Student: What is the target, and where does the binder sit on it?

Tutor: It is macrophage migration inhibitory factor from a flowering plant. The binder, a nanobody, lies across several largely acidic loops and the end of a helix. Every structure and binding effect here is a model prediction, not an experimental finding.

Student: These are the sequences, each numbered sequentially from its first residue.

Target: MPCLNLSTNVDLDGIDLDPIFAELTKCVSTIMGKPEHFVMVLIKGSVEISFGKNKEAAAYGEVVAMGGLDSAVKKRLIAEIGAILKNRFDIPNTRFFLKVYDTTMAAKLNSKI

Starting nanobody: QVQLVETGGGLVQPGGSLRLSCTASGFRFSLAHMNWVRQAPGKGLEWLSGIRLQGTKKYYADSVKGRFTISRDNAKNTLYLQMNSLQPDDTAVYFCAKGVFYVDGKIVYSKRAIWGQGTQVTVSS

Structure prediction before any mutation:
Amino acid sequence: MPCLNLSTNVDLDGIDLDPIFAELTKCVSTIMGKPEHFVMVLIKGSVEISFGKNKEAAAYGEVVAMGGLDSAVKKRLIAEIGAILKNRFDIPNTRFFLKVYDTTMAAKLNSKI
Amino acid sequence: QVQLVETGGGLVQPGGSLRLSCTASGFRFSLAHMNWVRQAPGKGLEWLSGIRLQGTKKYYADSVKGRFTISRDNAKNTLYLQMNSLQPDDTAVYFCAKGVFYVDGKIVYSKRAIWGQGTQVTVSS
Repeated sequence: MPCLNLSTNVDLDGIDLDPIFAELTKCVSTIMGKPEHFVMVLIKGSVEISFGKNKEAAAYGEVVAMGGLDSAVKKRLIAEIGAILKNRFDIPNTRFFLKVYDTTMAAKLNSKI
Repeated sequence: QVQLVETGGGLVQPGGSLRLSCTASGFRFSLAHMNWVRQAPGKGLEWLSGIRLQGTKKYYADSVKGRFTISRDNAKNTLYLQMNSLQPDDTAVYFCAKGVFYVDGKIVYSKRAIWGQGTQVTVSS
């Protein structure tokens, strides 16, 4: 089950999030080859972010999944999620960070207990 | 303290033009999408226009498309509405607002929507 968790300092009041959730869900589903009903998307607005000496529009994201997160997938996720954030929220690509967590190793360690 | 103050209203003849200004304080203007809304005498609120953070995307109601132009100056914390080809049915109080958007022909408000006091525009010969 892929989970995309996004935080931004952009004020999301006055933004219709339903089409943005739909676009992000489809993006993750297509890139990772998982059905949309397995994709979770979280968006939190008005979070305090400082990046590069200023508090201008920025975003931080995490993708958590068990497997399927090779470097090509990571590159596509950064590029396409970044494009959605730029188009929908006016967040520059240079101020978007995406961290990827593959939980495969943690699952293997837990199975030995 | 969050505050929005509209200025630039007044009396204008049909076919005339006005430019409204809205000065914001108490929140990070550059991180908020902004809107213009109006209320004609005896009528409900009508959403007119919205603008993204850097002004790269602008949205207009059909009733004002082609006649009104929204813009913003983030360095001055100011939202603008240029109104051209004004007609008597444009007579209203004009508000700038945060936390407002337009869905399925309806204006929708967040619980934390913020409005200015409004500025009167009267179009009359």

Each step changes the parent, the best design so far. Tighter or looser binding after R28S and L31I in the binder's CDR1?

Tutor: Looser, the prediction says. In the parent, R28 forms a salt bridge with target E48, while L31 rests against target N9 and A57 and shares a backbone hydrogen bond with D11. The variant cannot be placed reliably, so its contacts offer no explanation. The parent stays.

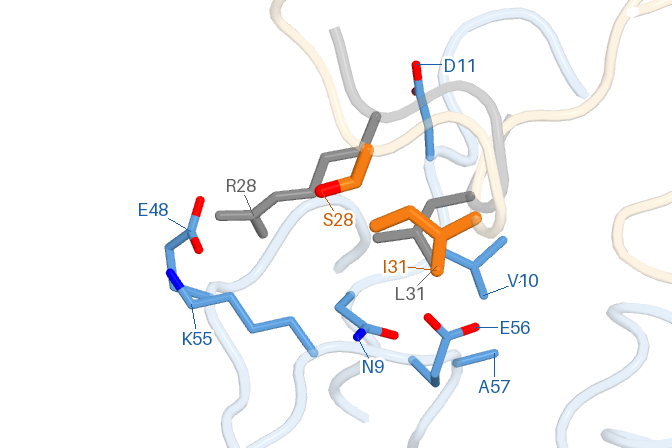
L31I and R28S near target N9, D11, E48 and K55, with old side chains gray, new ones orange and target residues blue. Here and below, any dashes link polar atoms that lie close in one sampled model; a bond that most other predictions lack is treated as absent in the text.

Student: Tell me whether A32F with R112H affects binding.

Tutor: It seems to: predicted binding weakens greatly, and both are dropped. Binder A32 only grazes target D11, while R112 in CDR3 pairs with target D13. The new pose is uncertain, but phenylalanine may be too bulky, and a mostly neutral histidine is a poor partner for aspartate.

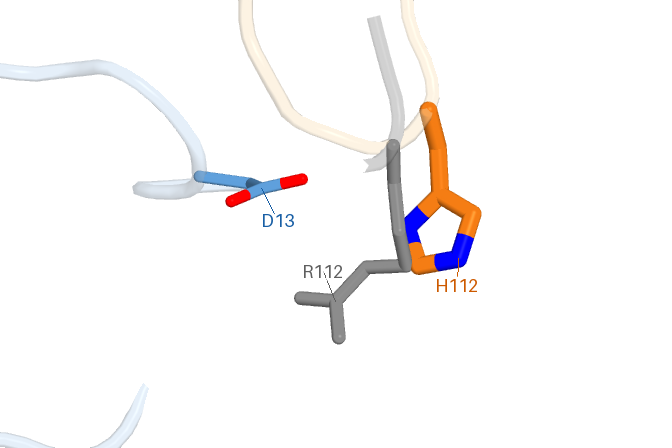
R112H beside target D13.

Student: Would the binder bind better or worse after F101Y and S110T in CDR3?

Tutor: Better, as modelled, so this becomes the parent. Y101 keeps the old ring's contacts with target G14 and D16 and adds I15. T110 gives up serine's hydrogen bond to target D13. Broader contact with the loop may outweigh that loss, though the two effects aren't separated.

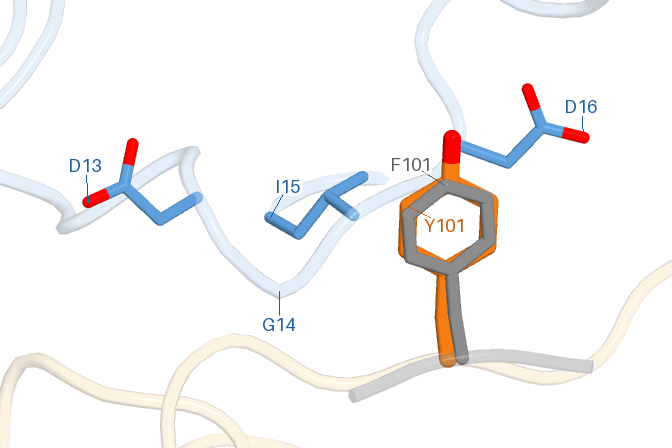
F101Y along target D13, G14, I15 and D16.

Student: Is R28T with V108H a neutral change?

Tutor: No, it's predicted to be detrimental and is discarded. The short, uncharged T28 loses the salt bridge to target E48 and the contact with K55, a plausible cost. Binder position 108 makes no lasting contact either way, and a new touch between T110 and target D13 evidently doesn't compensate.

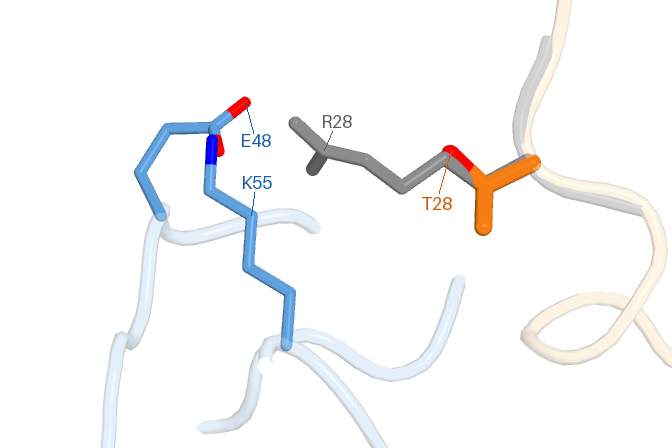
R28T with target E48 and K55.

Student: Does R52Q with Q54S in CDR2 improve binding, or is it a liability?

Tutor: It improves predicted binding greatly, giving a new parent. Q52 keeps the hydrogen bond to target N87's backbone and the contact with D90, but no longer presses against R88, which may relieve repulsion between two arginines. S54 keeps a backbone hydrogen bond to target D90 and adds one from its hydroxyl. Binder H33 also now meets target F89 and bonds to its backbone. Either substitution could contribute.

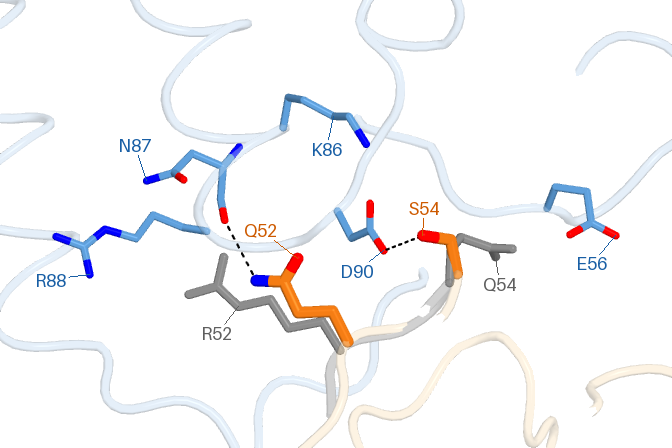
R52Q and Q54S near target N87, R88 and D90.

Student: Tighter or looser after K98V and V103K in CDR3?

Tutor: Neither, really, in the prediction. V98 loses lysine's salt bridge to target D11. Meanwhile K103 forms bridges to target D16 and D18, where valine only brushed D16. The gain and loss may cancel, and the parent stays.

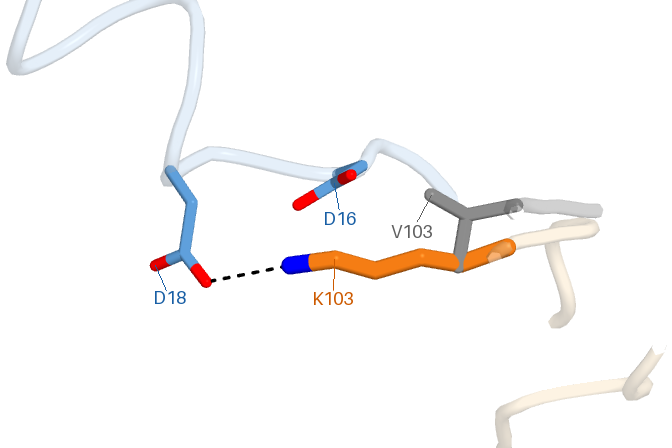
V103K with target D16 and D18.

Student: Do L31Y and Y101K affect how the binder binds?

Tutor: They seem to: computed binding weakens sharply, so neither is kept. Y31 gains hydrogen bonds to target N9 and the K55 backbone, but loses leucine's contacts with E56 and A57. K101 gains a salt bridge to target D16 but loses I15. The new polar bonds may be poor payment for the lost packing.

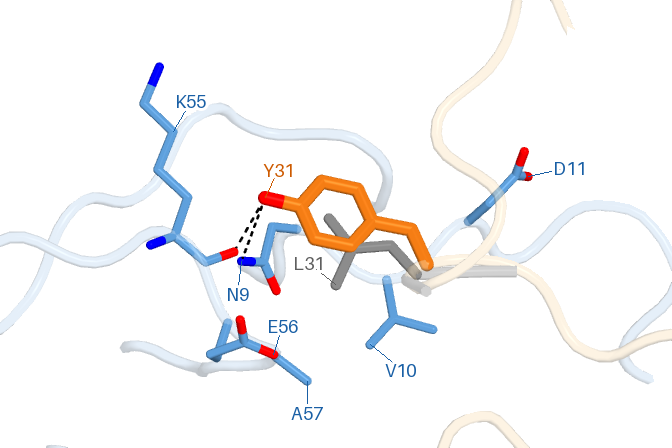
L31Y among target N9, D11, K55, E56 and A57.

Student: Would binding be better or worse after R28W and L53N?

Tutor: Much worse, by the prediction, and the parent stands. W28 still lies against target K55 but has no charge to pair with E48. N53 loses leucine's hydrophobic contact with target V10 and the backbone hydrogen bond to D90. Binder T56 gains a bond to target D90, but H33 lets go of target F89, so several losses may add up.

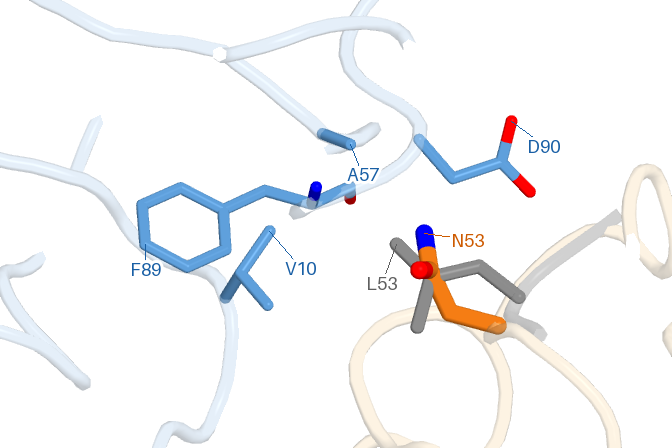
L53N near target V10, A57, F89 and D90.

Student: Is Q52N with V100A neutral as far as binding goes?

Tutor: No, it's modelled as strongly detrimental and is set aside. N52, one carbon shorter, bonds to target D90 instead of the N87 backbone, and binder H33 loses target F89. Position 100 in CDR3 skims target G14 either way. Although T110 gains a bond to target D13, glutamine's reach may matter more.

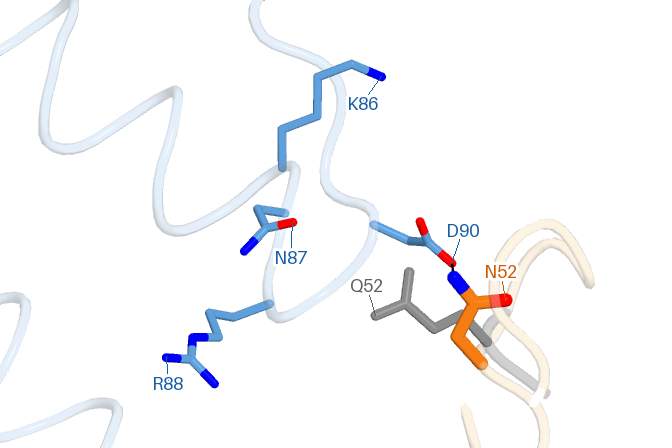
Q52N near target K86, N87, R88 and D90.

Student: Does R28Y with H33M improve binding, or is it a liability?

Tutor: It's a predicted liability, so the parent remains. Y28 only brushes target E48 and K55, with no salt bridge. M33 keeps histidine's contact with target I15 but loses both the packing and the hydrogen bond at F89. Methionine's side chain cannot donate such a bond, though either substitution could be responsible.

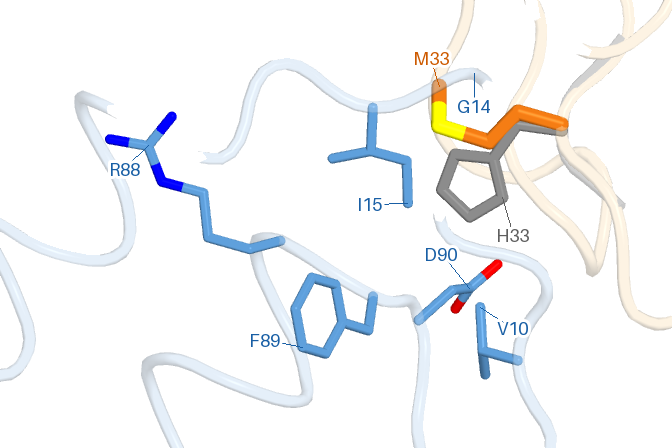
H33M near target V10, I15 and F89.

Student: Tighter or looser binding after Q52R and V100L?

Tutor: Looser, as computed, and neither carries forward. R52 reaches target N87 and D90 much as glutamine does, and L100 only skims target D13 and G14. Those contacts explain little, but binder H33 again loses its hold on target F89, suggesting an indirect cost.

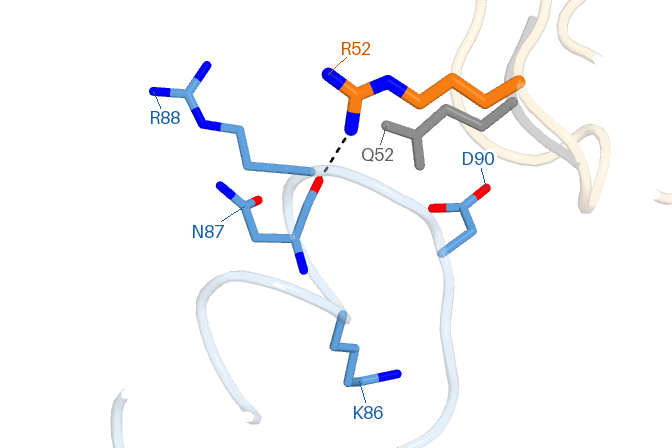
Q52R beside target K86, N87, R88 and D90.

Student: Tell me whether Q52R affects binding when paired with Y101F.

Tutor: The pair seems to: predicted binding weakens greatly, and the parent stays. R52 leaves target D90 for R88, bonding to its backbone but bringing like charges together. Binder H33 loses its bond to target F89, while K57 gains one to target K86's backbone. F101 touches the same residues as tyrosine, so the contacts don't show what the hydroxyl contributes.

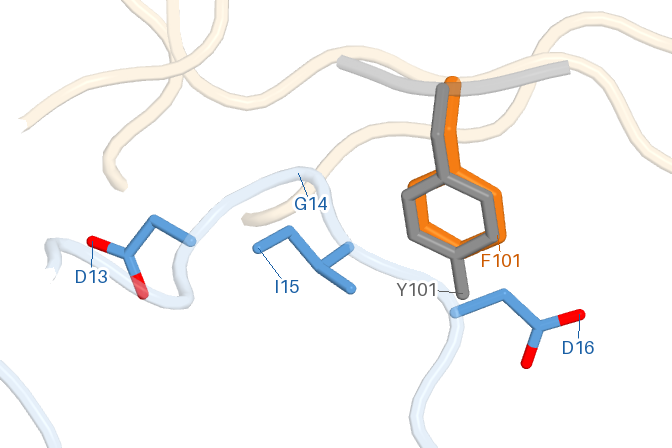
Y101F along target D13, G14, I15 and D16.

Student: Would the binder do better or worse with Q52G and V100I?

Tutor: Worse, going by the model, so both are dropped. With no side chain, G52 loses the bond to target N87 and hardly reaches D90. Binder H33 loses its bond to target F89, although K57 settles against target N87. I100 makes only glancing contact with target D13 and G14.

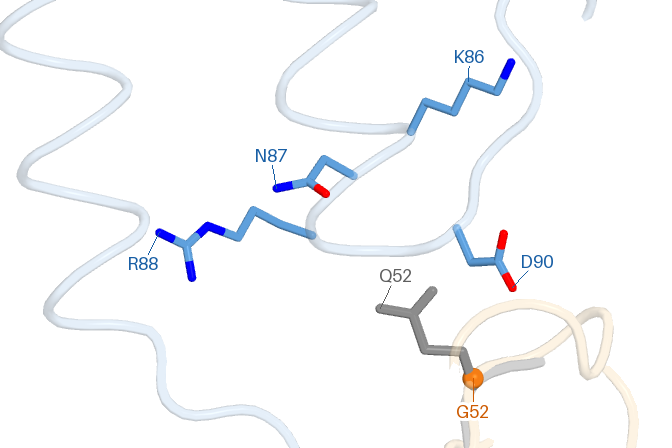
Q52G near target K86, N87, R88 and D90.

Student: Is A32S with V100I a neutral change?

Tutor: Yes, about neutral in the prediction, and the parent is retained. S32 grazes target D11 as alanine does, and I100, like valine, stays at the fringe. This points to glycine as the likelier cause in the previous step, unless A32S masks a cost of V100I.

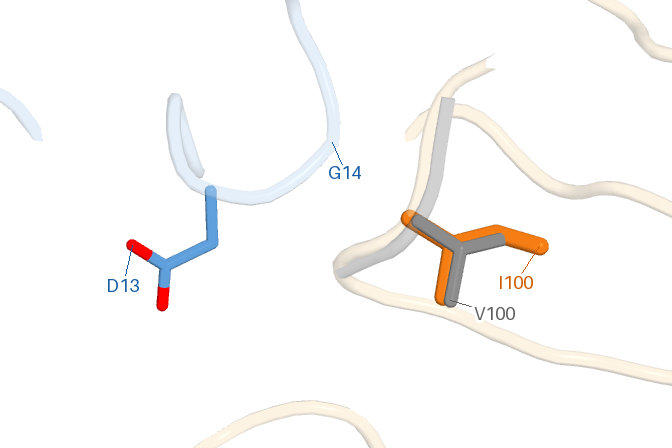
V100I beside target D13 and G14.

Student: Do R28W and L31T improve binding, or are they a liability?

Tutor: They're a modelled liability and aren't kept. W28 bonds to target K55's backbone but forfeits the E48 salt bridge. T31 keeps target N9 and the backbone bond with D11, yet loses E56 and A57, probably because it is shorter than leucine. Extra contact between binder K98 and target D11 doesn't appear to make up for this.

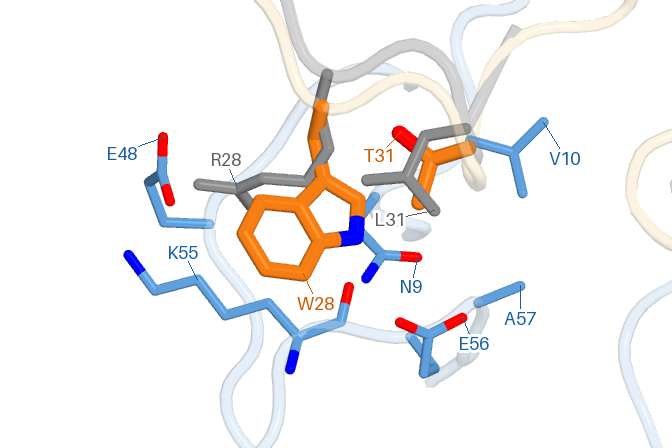
L31T and R28W near target N9, E48, K55, E56 and A57.

Student: Tighter or looser after S30G and R112P?

Tutor: Looser is the prediction, leaving the parent in place. G30 in CDR1 loses only a faint touch on target E56, whereas P112 loses arginine's packing and salt bridge with target D13. Binder K98 picks up a bridge to that aspartate, apparently not enough. Both substitutions could also alter loop flexibility.

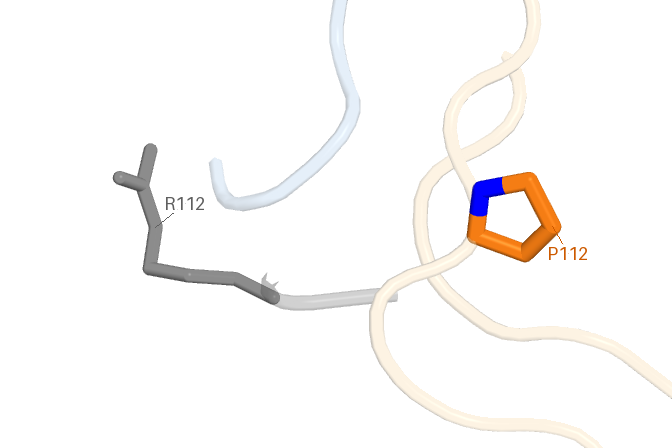
R112P, with the old binder laid onto the new pose and no target residue close enough to draw.

Student: Do L53I and S54P affect binding?

Tutor: They seem to: expected binding weakens greatly, and both are rejected. In the parent, L53 lies against target V10, and both residues hydrogen-bond to target D90. The variant has no trustworthy pose, so any reason is conjecture, but proline lacks both serine's hydroxyl and its backbone NH.

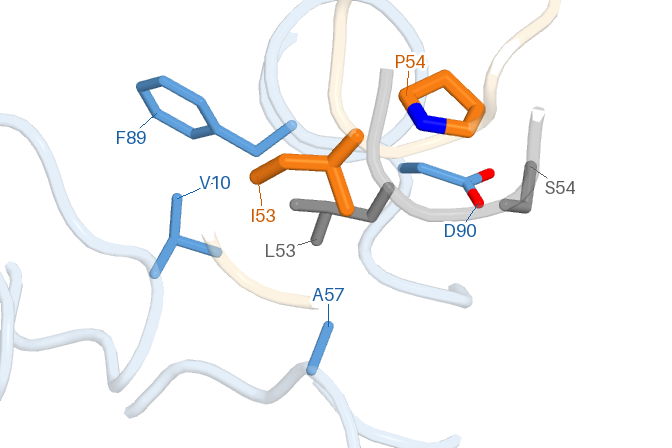
L53I and S54P near target V10, A57, F89 and D90.

Student: Which design comes out best overall?

Tutor: The one carrying R52Q, Q54S, F101Y and S110T. It is predicted to bind far better than the start, with a confidently modelled interface.

Final nanobody: QVQLVETGGGLVQPGGSLRLSCTASGFRFSLAHMNWVRQAPGKGLEWLSGIQLSGTKKYYADSVKGRFTISRDNAKNTLYLQMNSLQPDDTAVYFCAKGVYYVDGKIVYTKRAIWGQGTQVTVSS

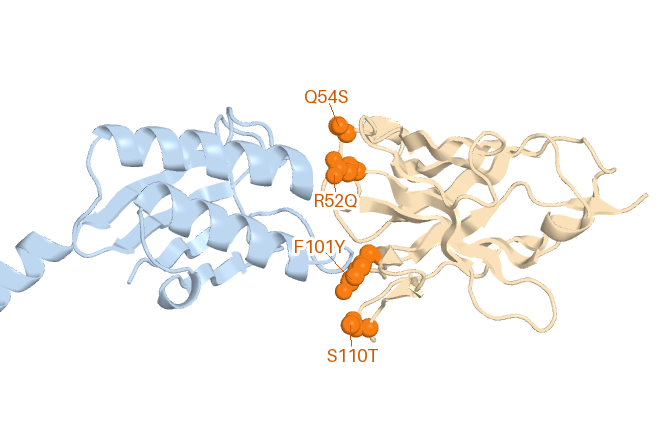
The whole final complex, with the target pale blue, the binder pale orange and side chains that differ from the start as orange spheres.

Student: So what does this target want from a binder?

Tutor: Since the substitutions come in pairs, the lessons for single positions are inferences. The predictions favor positive side chains facing the acidic loops: binder R28, K98 and R112 against target E48, D11 and D13, respectively. Losing K98 is tolerated when K103 adds bridges elsewhere.

In CDR2 they favor a neutral glutamine at 52 that reaches target N87's backbone, leucine at 53 against target V10, and a small hydrogen-bond donor, serine, at 54 for target D90. Elsewhere they favor leucine at 31 against target N9, E56 and A57, histidine at 33 bonding to target F89's backbone, and tyrosine at 101 along target G14 to D16. Binder position 100 seems peripheral.

They disfavor designs that replace R28 or R112, shorten position 52 or return it to arginine, put proline at 54, or trade the packing at 31, 53 and 101 for polar groups. Even on this acidic surface, a new salt bridge is no guarantee of better predicted binding.